# Mutating an antibody Fv against the S1 motif domain of ribosomal protein bS1

The target was the S1 motif domain of small ribosomal subunit protein bS1 from Providencia sp. The site spanned several strands, their connecting loops and a helical stretch, mixing hydrophobic side chains with charges of both signs.

Target sequence: GDRVEGKIKSITDFGIFIGLEGGIDGLVHLSDISWNVAGEEAVREYKKGDEIAAVVLQVDAERERISLGVK

Starting Fv: VH: QVQLVESGGGVVQPGRSLRLSCAASGFTFSSSFMHWIRQSPGKGLEWVAIISWDGDDAYYADSVKGRFTISRDNSKNTLYLQMNSLRAEDTAVYYCAKVGSTKDENGLGLAVWGQGTTVTVSS VL: DIQMTQSPSTLSTSVGDRVTITCRASQSIRNYLAWYQQKPGKAPKLLIYKASTLQSGVPSRFSGSGSGTEFTLTISSLQPDDFATYYCQQHDLWVTFGQGTKLEIK

The two are predicted to dock like this:
């Protein structure tokens, strides 16, 4: 539920990877982007290096991955 | 009519290079992510690489990282795969493919495939 | 890496039979599962995406179900054109294919 900010590190057709503090990556999966914009179209609005604010949805310590949402 | 056509396959010796091309038509190429996928008798279907619509982001399967480079030329509607330091295990039919556009469904199915081009790496 | 395992590897069957092919993911892929049909010398053809959504132009005898880690492709009444190899594929995190299921005439 916490809010975080980071820069977009990678853009793929299944989601956006965001660089977080400590060298950890967060993933905004396509399903966690706004309902009002189709998935492929939604990721096209983002560019590598853009600053983005997101909400922590899940922390996966075993995979060292944080799931994020921007809804 | 949406179409992808691969070319540039051939028979080469280990250690050599090949460049594959994928000609696209019938859709807005510059708005689409593109994939390379290969198929071999030993490993079946294997994802190789993806590139973003503008070419700024490219990612690779571990098996080809450092040896293969995916690129695109949006002015020519063409996707490329530069394959260096080829190995016997790179022998496969190579396909270019893309996700079908389904706005509200977000399915990520690879709806469009080329016919494939064959690469054989042998002594 | 998400591993995709299909069963059976080969299935011998007859026209008119109901066919079920199973795909298991090593971790949850939600519903980001696609099914493909491939005939010799041809590229894979998308049948189903998002686990259960039928691709345009695919006959209604094909259906998909499942979510999470267990998925099923069903052909309700097998036709001669359906003898082929079938692959599952996840795209929840990168892309991984199952090893394939060959559907042969009995």
């Amino acid at each position: 539920g916490d809010r975080v900010e980071g820069k977009i590190k990678s853009i793929t057709d299944f989601g956006i990877f965001i660089g977080l503090e400590g060298g950890i990556d967060g993933l905004v999966h396509l399903s966690d982007i706004s309902w009002n914009v189709a998935g492929e179209e939604a990721v096209r609005e983002y560019k590598k290096g853009d600053e983005i604010a997101a909400v922590v949805l899940q922390v996966d310590a075993e995979r060292e991955r944080i799931s994020l949402g921007v809804k | 009519q949406v179409q992808l056509v691969e070319s540039g396959g051939g028979v080469v010796q280990p250690g050599r290079s090949l460049r594959l091309s994928c000609a696209a038509s019938g859709f807005t190429f510059s708005s689409s992510f593109m994939h390379w996928i290969r198929q071999s008798p030993g490993k079946g279907l294997e994802w190789v690489a993806i590139i973003s619509w503008d070419g700024d982001d490219a990612y690779y399967a571990d098996s080809v990282k450092g040896r293969f480079t995916i690129s695109r030329d949006n002015s020519k509607n063409t996707l490329y795969l530069q394959m260096n330091s080829l190995r016997a295990e790179d022998t496969a039919v190579y396909y270019c493919a893309k996700v079908g556009s389904t706005k509200d469904e977000n399915g990520l199915g690879l709806a469009v495939w080329g016919q494939g081009t064959t690469v054989t790496v042998s002594s | 890496d998400i591993q995709m395992t299909q069963s059976p590897s080969t299935l011998s069957t007859s026209v008119g039979d109901r066919v079920t092919i199973t795909c298991r993911a090593s971790q949850s892929i939600r519903n980001y599962l696609a099914w493909y049909q491939q005939k010799p010398g041809k590229a894979p053809k998308l049948l189903i995406y998002k686990a259960s959504t039928l691709q345009s132009g695919v006959p209604s005898r094909f259906s998909g179900s499942g979510s999470g880690t267990e998925f099923t492709l069903t052909i309700s009444s097998l036709q001669p054109d359906d003898f082929a190899t079938y692959y599952c594929q996840q795209h929840d995190l990168w892309v991984t294919f199952g090893q394939g299921t060959k559907l042969e005439i009995k």

All structures and binding changes here were model predictions, not experimental observations. Antibody residues carry H: or L: and are numbered sequentially along each chain; unprefixed residues are the target's. Each variant was compared with the parent sequence, the best design up to that point.

## L:His91→Ile

L:His91→Ile sharply reduced predicted binding. The CDR-L3 histidine had hydrogen-bonded to Asp13 and rested against Phe14. The variant could not be docked reliably, perhaps because isoleucine offers the carboxylate no polar partner.

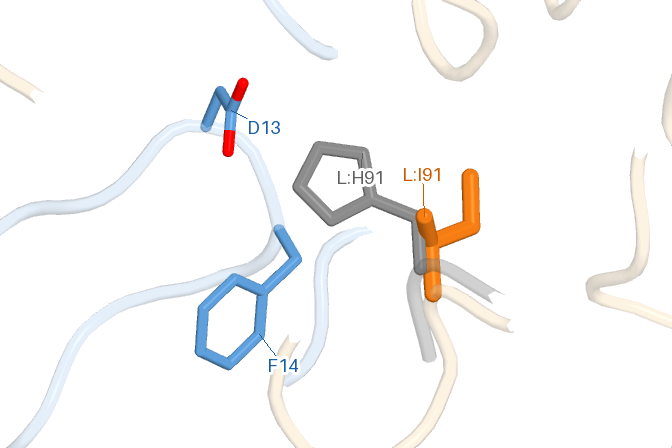
L:His91→Ile overlaid on the parent's pose beside Asp13 and Phe14, with the old side chain gray, the new one orange and target residues blue. Throughout, dashed lines are the polar contacts of just the one model drawn; only those that persist from model to model count as bonds in the text.

## H:Ser31→Glu/H:Asp54→Tyr/H:Asp56→Asn/H:Lys103→Gln

With these mutations included, the Fv was predicted to underperform the parent sequence. H:Ser31 had made a backbone hydrogen bond to Arg44, H:Asp56 had grazed Lys48, and the others had no lasting contact. No dependable pose emerged to explain the decline.

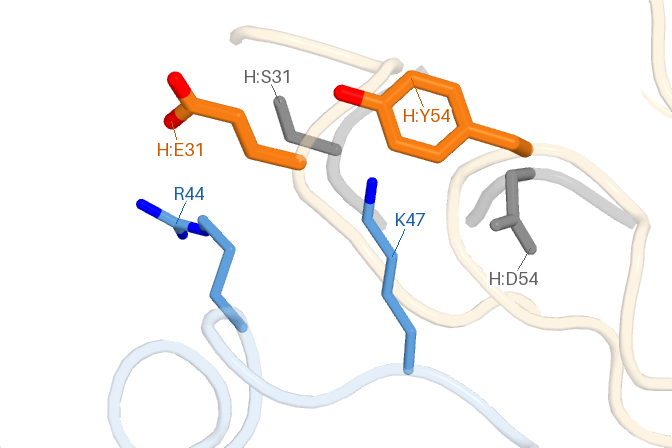
H:Ser31→Glu and H:Asp54→Tyr, shown with Arg44 and Lys47.

## H:Ser32→Gly/H:Phe33→Arg/H:Asp56→Trp/L:Tyr32→Leu

The computed verdict on this set was much worse binding. H:Phe33 had lain against Ile11, Thr12, Asp13 and Val43, and L:Tyr32 against His29 and Ser31; the other positions contributed little directly. Losing both rings was a plausible cause, but the pose was uncertain and no mutation was isolated.

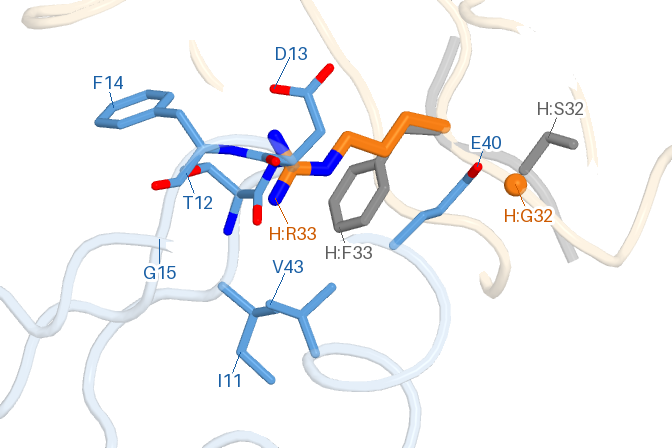
H:Phe33→Arg and H:Ser32→Gly overlaid on the parent's pose near Ile11, Thr12, Asp13, Glu40 and Val43.

## H:Asn106→Ser/L:Arg30→Tyr/L:His91→Glu/L:Trp94→Tyr

Predicted engagement fell steeply with this combination. H:Asn106 had touched Leu30, L:Arg30 had hydrogen-bonded to His29 and Ser31, and L:Trp94 had covered Thr12, Phe14 and Phe17. Glutamate at L:91 may have repelled Asp13, though without a credible pose any of the changes could have mattered.

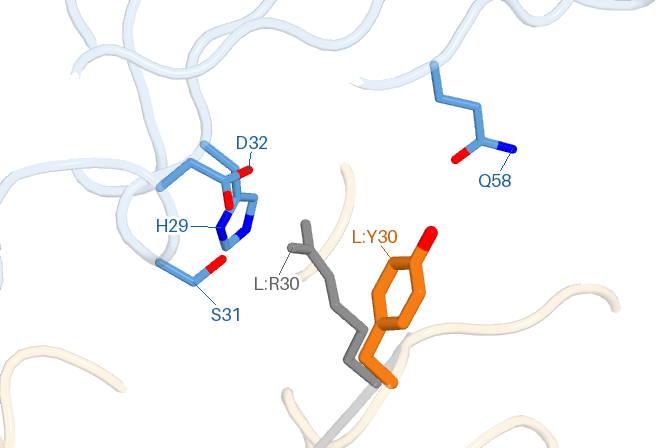
L:Arg30→Tyr overlaid on the parent's pose near His29, Ser31 and Asp32.

## L:Leu93→Ile

Carrying L:Leu93→Ile, the Fv was expected to track the parent sequence closely. Isoleucine kept the Phe14 contact and traded Phe17 for Leu27, while H:Phe33 gained a backbone hydrogen bond to Glu40. This hydrophobic patch apparently accepted either isomer, and leucine stayed.

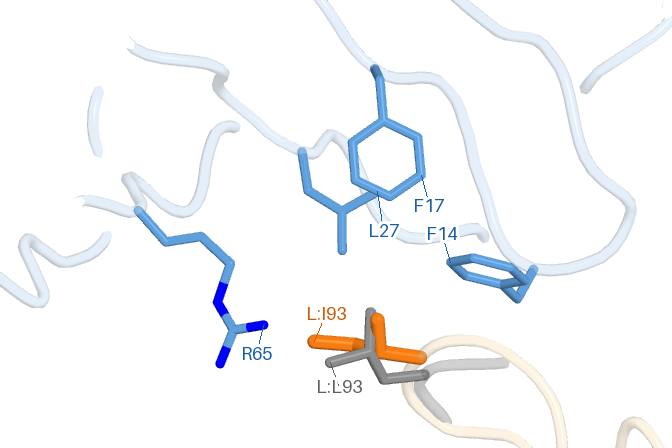
L:Leu93→Ile among Phe14, Phe17, Leu27 and Arg65.

## H:Ser32→Leu

For H:Ser32→Leu, the verdict was weaker predicted binding. This CDR-H1 serine had no persistent target contact and the variant's placement was unreliable, so the contacts offered no explanation.

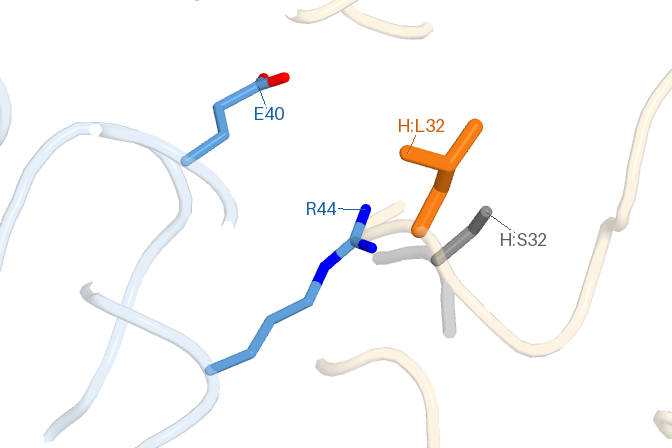
H:Ser32→Leu, shown with Glu40 and Arg44.

## H:Trp53→Arg

H:Trp53→Arg greatly reduced modelled engagement. The CDR-H2 indole had leaned on Ile11 and Arg44. The variant found no convincing pose; arginine probably sacrificed that broad surface while bringing like charge toward Arg44.

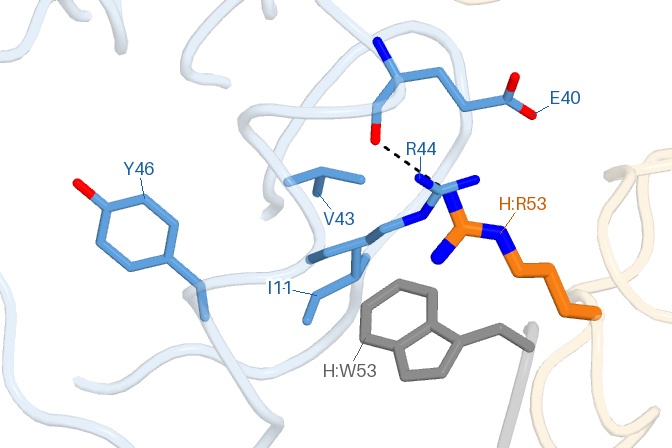
H:Trp53→Arg near Ile11, Val43 and Arg44.

## H:Ser31→Asp/H:Ser32→His/H:Asp57→Glu/L:Tyr32→Asp

With these together, the Fv was predicted to outbind the parent sequence. H:Asp31 kept the backbone hydrogen bond to Arg44, and H:His32 added a hydrogen bond to Glu40, which leucine's side chain could not have supplied. H:Glu57 settled against Lys48, which the shorter aspartate had only brushed. L:Asp32 replaced tyrosine's packing with a hydrogen bond to His29. Better polar pairing seemed likely, although no single mutation could be credited. All were carried forward.

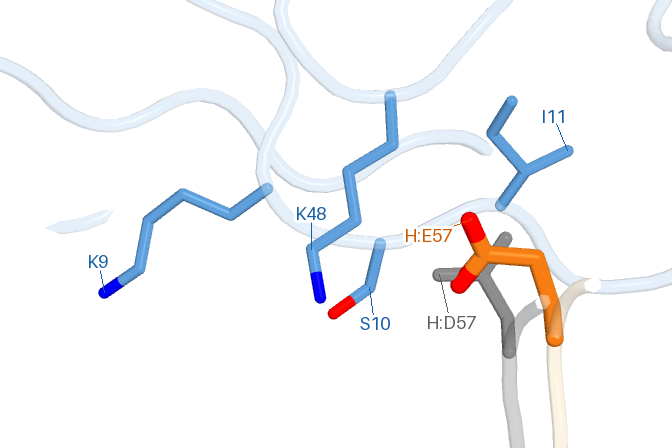
H:Asp57→Glu beside Lys9, Ser10, Ile11 and Lys48.

## H:Phe33→Trp/L:Arg30→Leu/L:Asp92→Val

Here the computed verdict was far poorer binding, with no trustworthy pose. Leucine and valine removed side chains that had hydrogen-bonded to His29, and the salt bridge from L:Arg30 to the target's Asp32 became impossible. Tryptophan may also have crowded the space between Ile11, Thr12, Asp13, Glu40 and Val43.

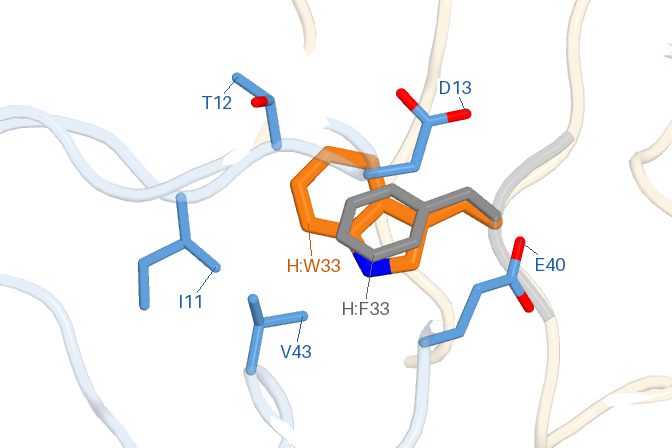
H:Phe33→Trp overlaid on the parent's pose among Ile11, Thr12, Asp13, Glu40 and Val43.

## H:Ile50→Arg/L:Arg30→Leu/L:Asp32→Asn/L:Asp92→Asn

This set cut predicted engagement heavily and left the pose unresolved. H:Ile50 had sat against Asp13, and the light-chain residues had all hydrogen-bonded to His29. Neutralizing them may have disrupted that polar cluster, but the bulky arginine at H:50 was another suspect.

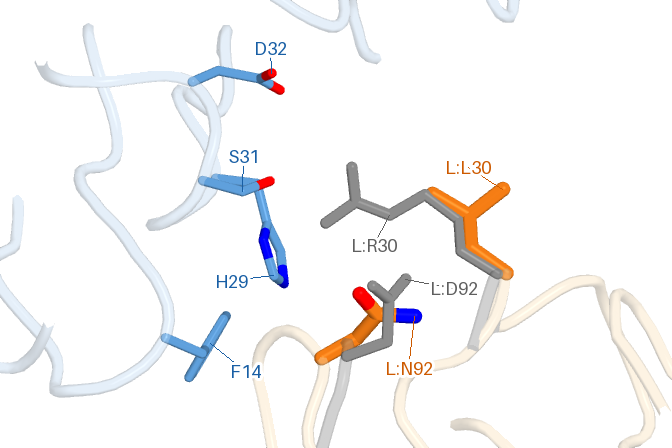
L:Arg30→Leu and L:Asp92→Asn overlaid on the parent's pose near Phe14, His29, Ser31 and the target's Asp32.

## H:Glu57→Phe

With H:Glu57→Phe, the Fv was expected to fall far short of the parent sequence. Glutamate had lain against Lys48, whereas the variant had no well-defined pose. An acid presumably suited this lysine-flanked edge better than a rigid nonpolar ring.

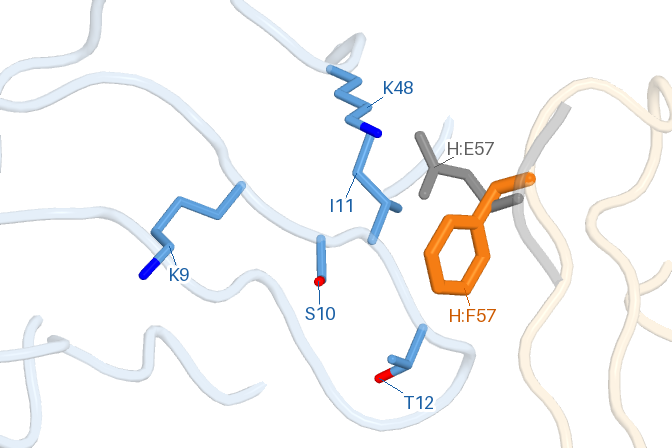
H:Glu57→Phe near Lys9, Ser10, Ile11, Thr12 and Lys48.

## L:Gln27→Glu

The verdict on L:Gln27→Glu was improved predicted binding. The CDR-L1 glutamine had hydrogen-bonded to Arg63 and packed against it. Glutamate kept the packing and formed salt bridges with Arg63 and Arg65, while H:Leu108 picked up Leu30. Adding complementary charge without changing shape probably explained the gain, and the mutation was kept.

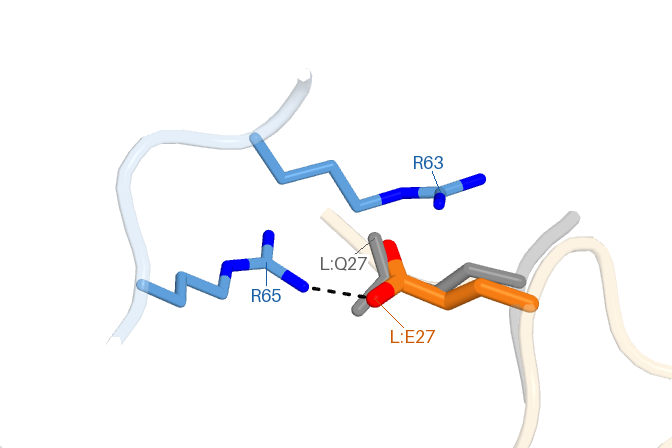
L:Gln27→Glu beside Arg63 and Arg65.

## L:Asp92→Tyr

L:Asp92→Tyr left modelled engagement about level. Tyrosine still hydrogen-bonded to His29, adding packing and a backbone hydrogen bond there, and H:Glu57 reached Ile11. However, H:Trp53 lost Ile11, L:Arg30 lost its His29 packing and L:His91 its Asp13 packing. These shifts seemed to cancel, and the parent sequence stood.

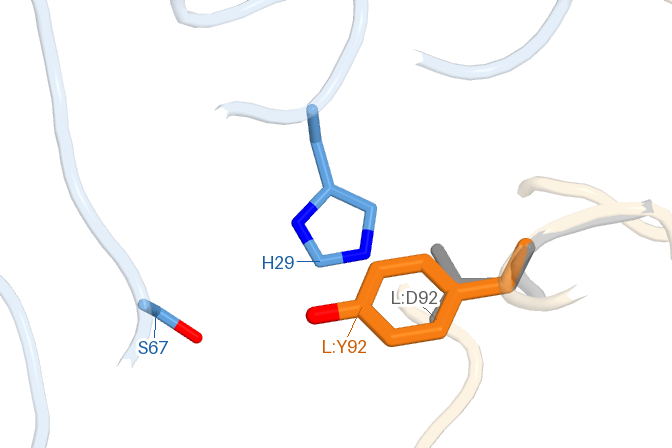
L:Asp92→Tyr, shown with His29 and Ser67.

## H:Asp54→Asn/H:Tyr59→Thr/H:Leu108→Lys/L:Leu93→Glu

With this group, the Fv was predicted to trail the parent sequence. The heavy-chain positions all disengaged, giving up H:Asp54's salt bridge to Lys47, H:Tyr59's hold on Ser10 and Thr12, and H:Leu108's packing against Phe14 and Leu30. L:Glu93 kept Phe14 but lost Phe17, and it paired with Arg65 as L:Glu27 lost that partner. The new salt bridge thus looked like an exchange, insufficient to offset the losses.

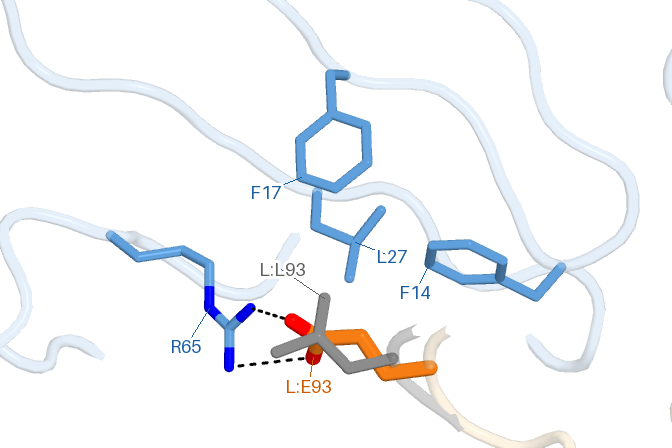
L:Leu93→Glu among Phe14, Phe17, Leu27 and Arg65.

## L:Thr53→Ser/L:Asp92→Tyr/L:Val95→Ser

The computed verdict on this combination was stronger binding, and it was retained. L:Tyr92 packed against His29 and made a backbone hydrogen bond to it; L:53 and L:95 had no stable contact before or after. H:Glu57 and H:Tyr59 gained Ile11 contacts and H:Lys103 reached Glu41, while H:Asp31, H:Phe33 and L:Arg30 each shed some packing. Since tyrosine alone had made little difference, the serines may have helped indirectly.

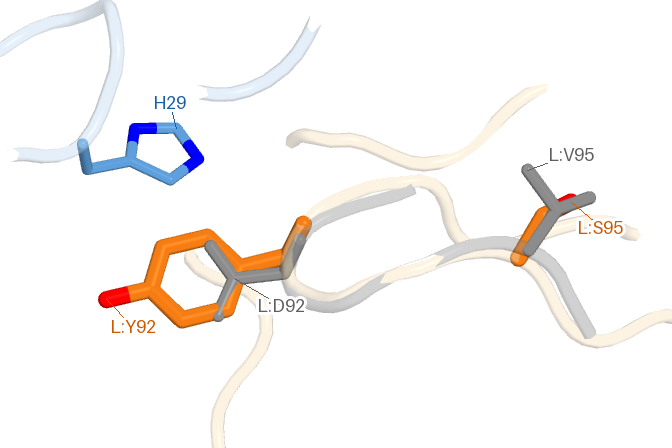
L:Asp92→Tyr and L:Val95→Ser, shown with His29.

## H:Gly109→Ala

H:Gly109→Ala raised predicted engagement and was kept. Neither residue held a target contact, but neighbouring H:Leu108 gained packing against Glu40. Alanine may have steadied CDR-H3 by restricting its backbone.

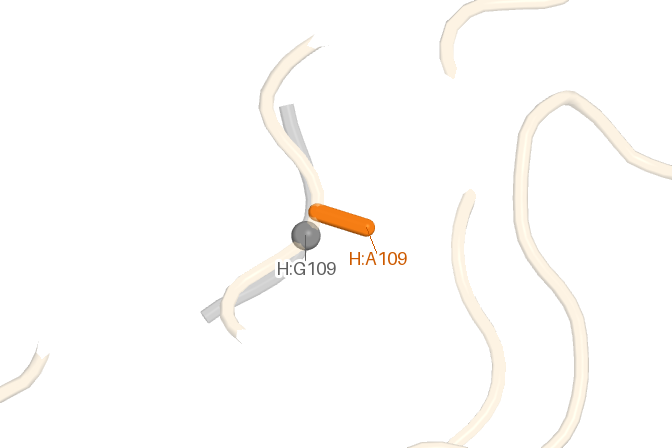
H:Gly109→Ala, with no target residue close enough to be drawn.

## What the target wants from a binder

That last variant was the best overall, with a confidently modelled interface and far better predicted binding than the start. It carried H:Ser31→Asp/H:Ser32→His/H:Asp57→Glu/H:Gly109→Ala/L:Gln27→Glu/L:Tyr32→Asp/L:Thr53→Ser/L:Asp92→Tyr/L:Val95→Ser.

Final Fv: VH: QVQLVESGGGVVQPGRSLRLSCAASGFTFSDHFMHWIRQSPGKGLEWVAIISWDGDEAYYADSVKGRFTISRDNSKNTLYLQMNSLRAEDTAVYYCAKVGSTKDENGLALAVWGQGTTVTVSS VL: DIQMTQSPSTLSTSVGDRVTITCRASESIRNDLAWYQQKPGKAPKLLIYKASSLQSGVPSRFSGSGSGTEFTLTISSLQPDDFATYYCQQHYLWSTFGQGTKLEIK

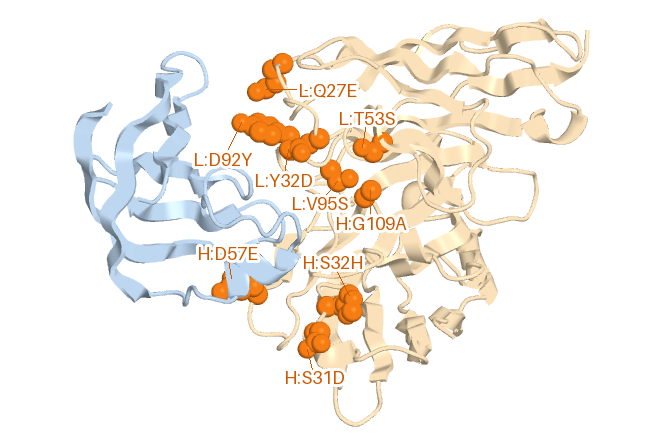
The final complex, with the target pale blue, the Fv pale orange and side chains that differ from the start as orange spheres.

The predictions favored an aromatic and aliphatic centre. H:Phe33, H:Trp53 and H:Tyr59 covered the stretch from Ser10 to Asp13, plus Val43 and Arg44. L:Leu93, L:Trp94 and H:Leu108 surrounded Phe14, with isoleucine also tolerated at L:93.

Around that centre they favored complementary polar groups: L:Glu27 facing Arg63 and Arg65, H:Asp31 facing Arg44, and L:Arg30 facing Ser31 and the target's Asp32. His29 accepted aspartate or tyrosine at L:92, and alanine was preferred over glycine at H:109.

Single mutations argued against arginine at H:53, phenylalanine at H:57, leucine at H:32 and isoleucine at L:91. Replacing H:Phe33 or L:Arg30 also accompanied large predicted losses, though only alongside other changes.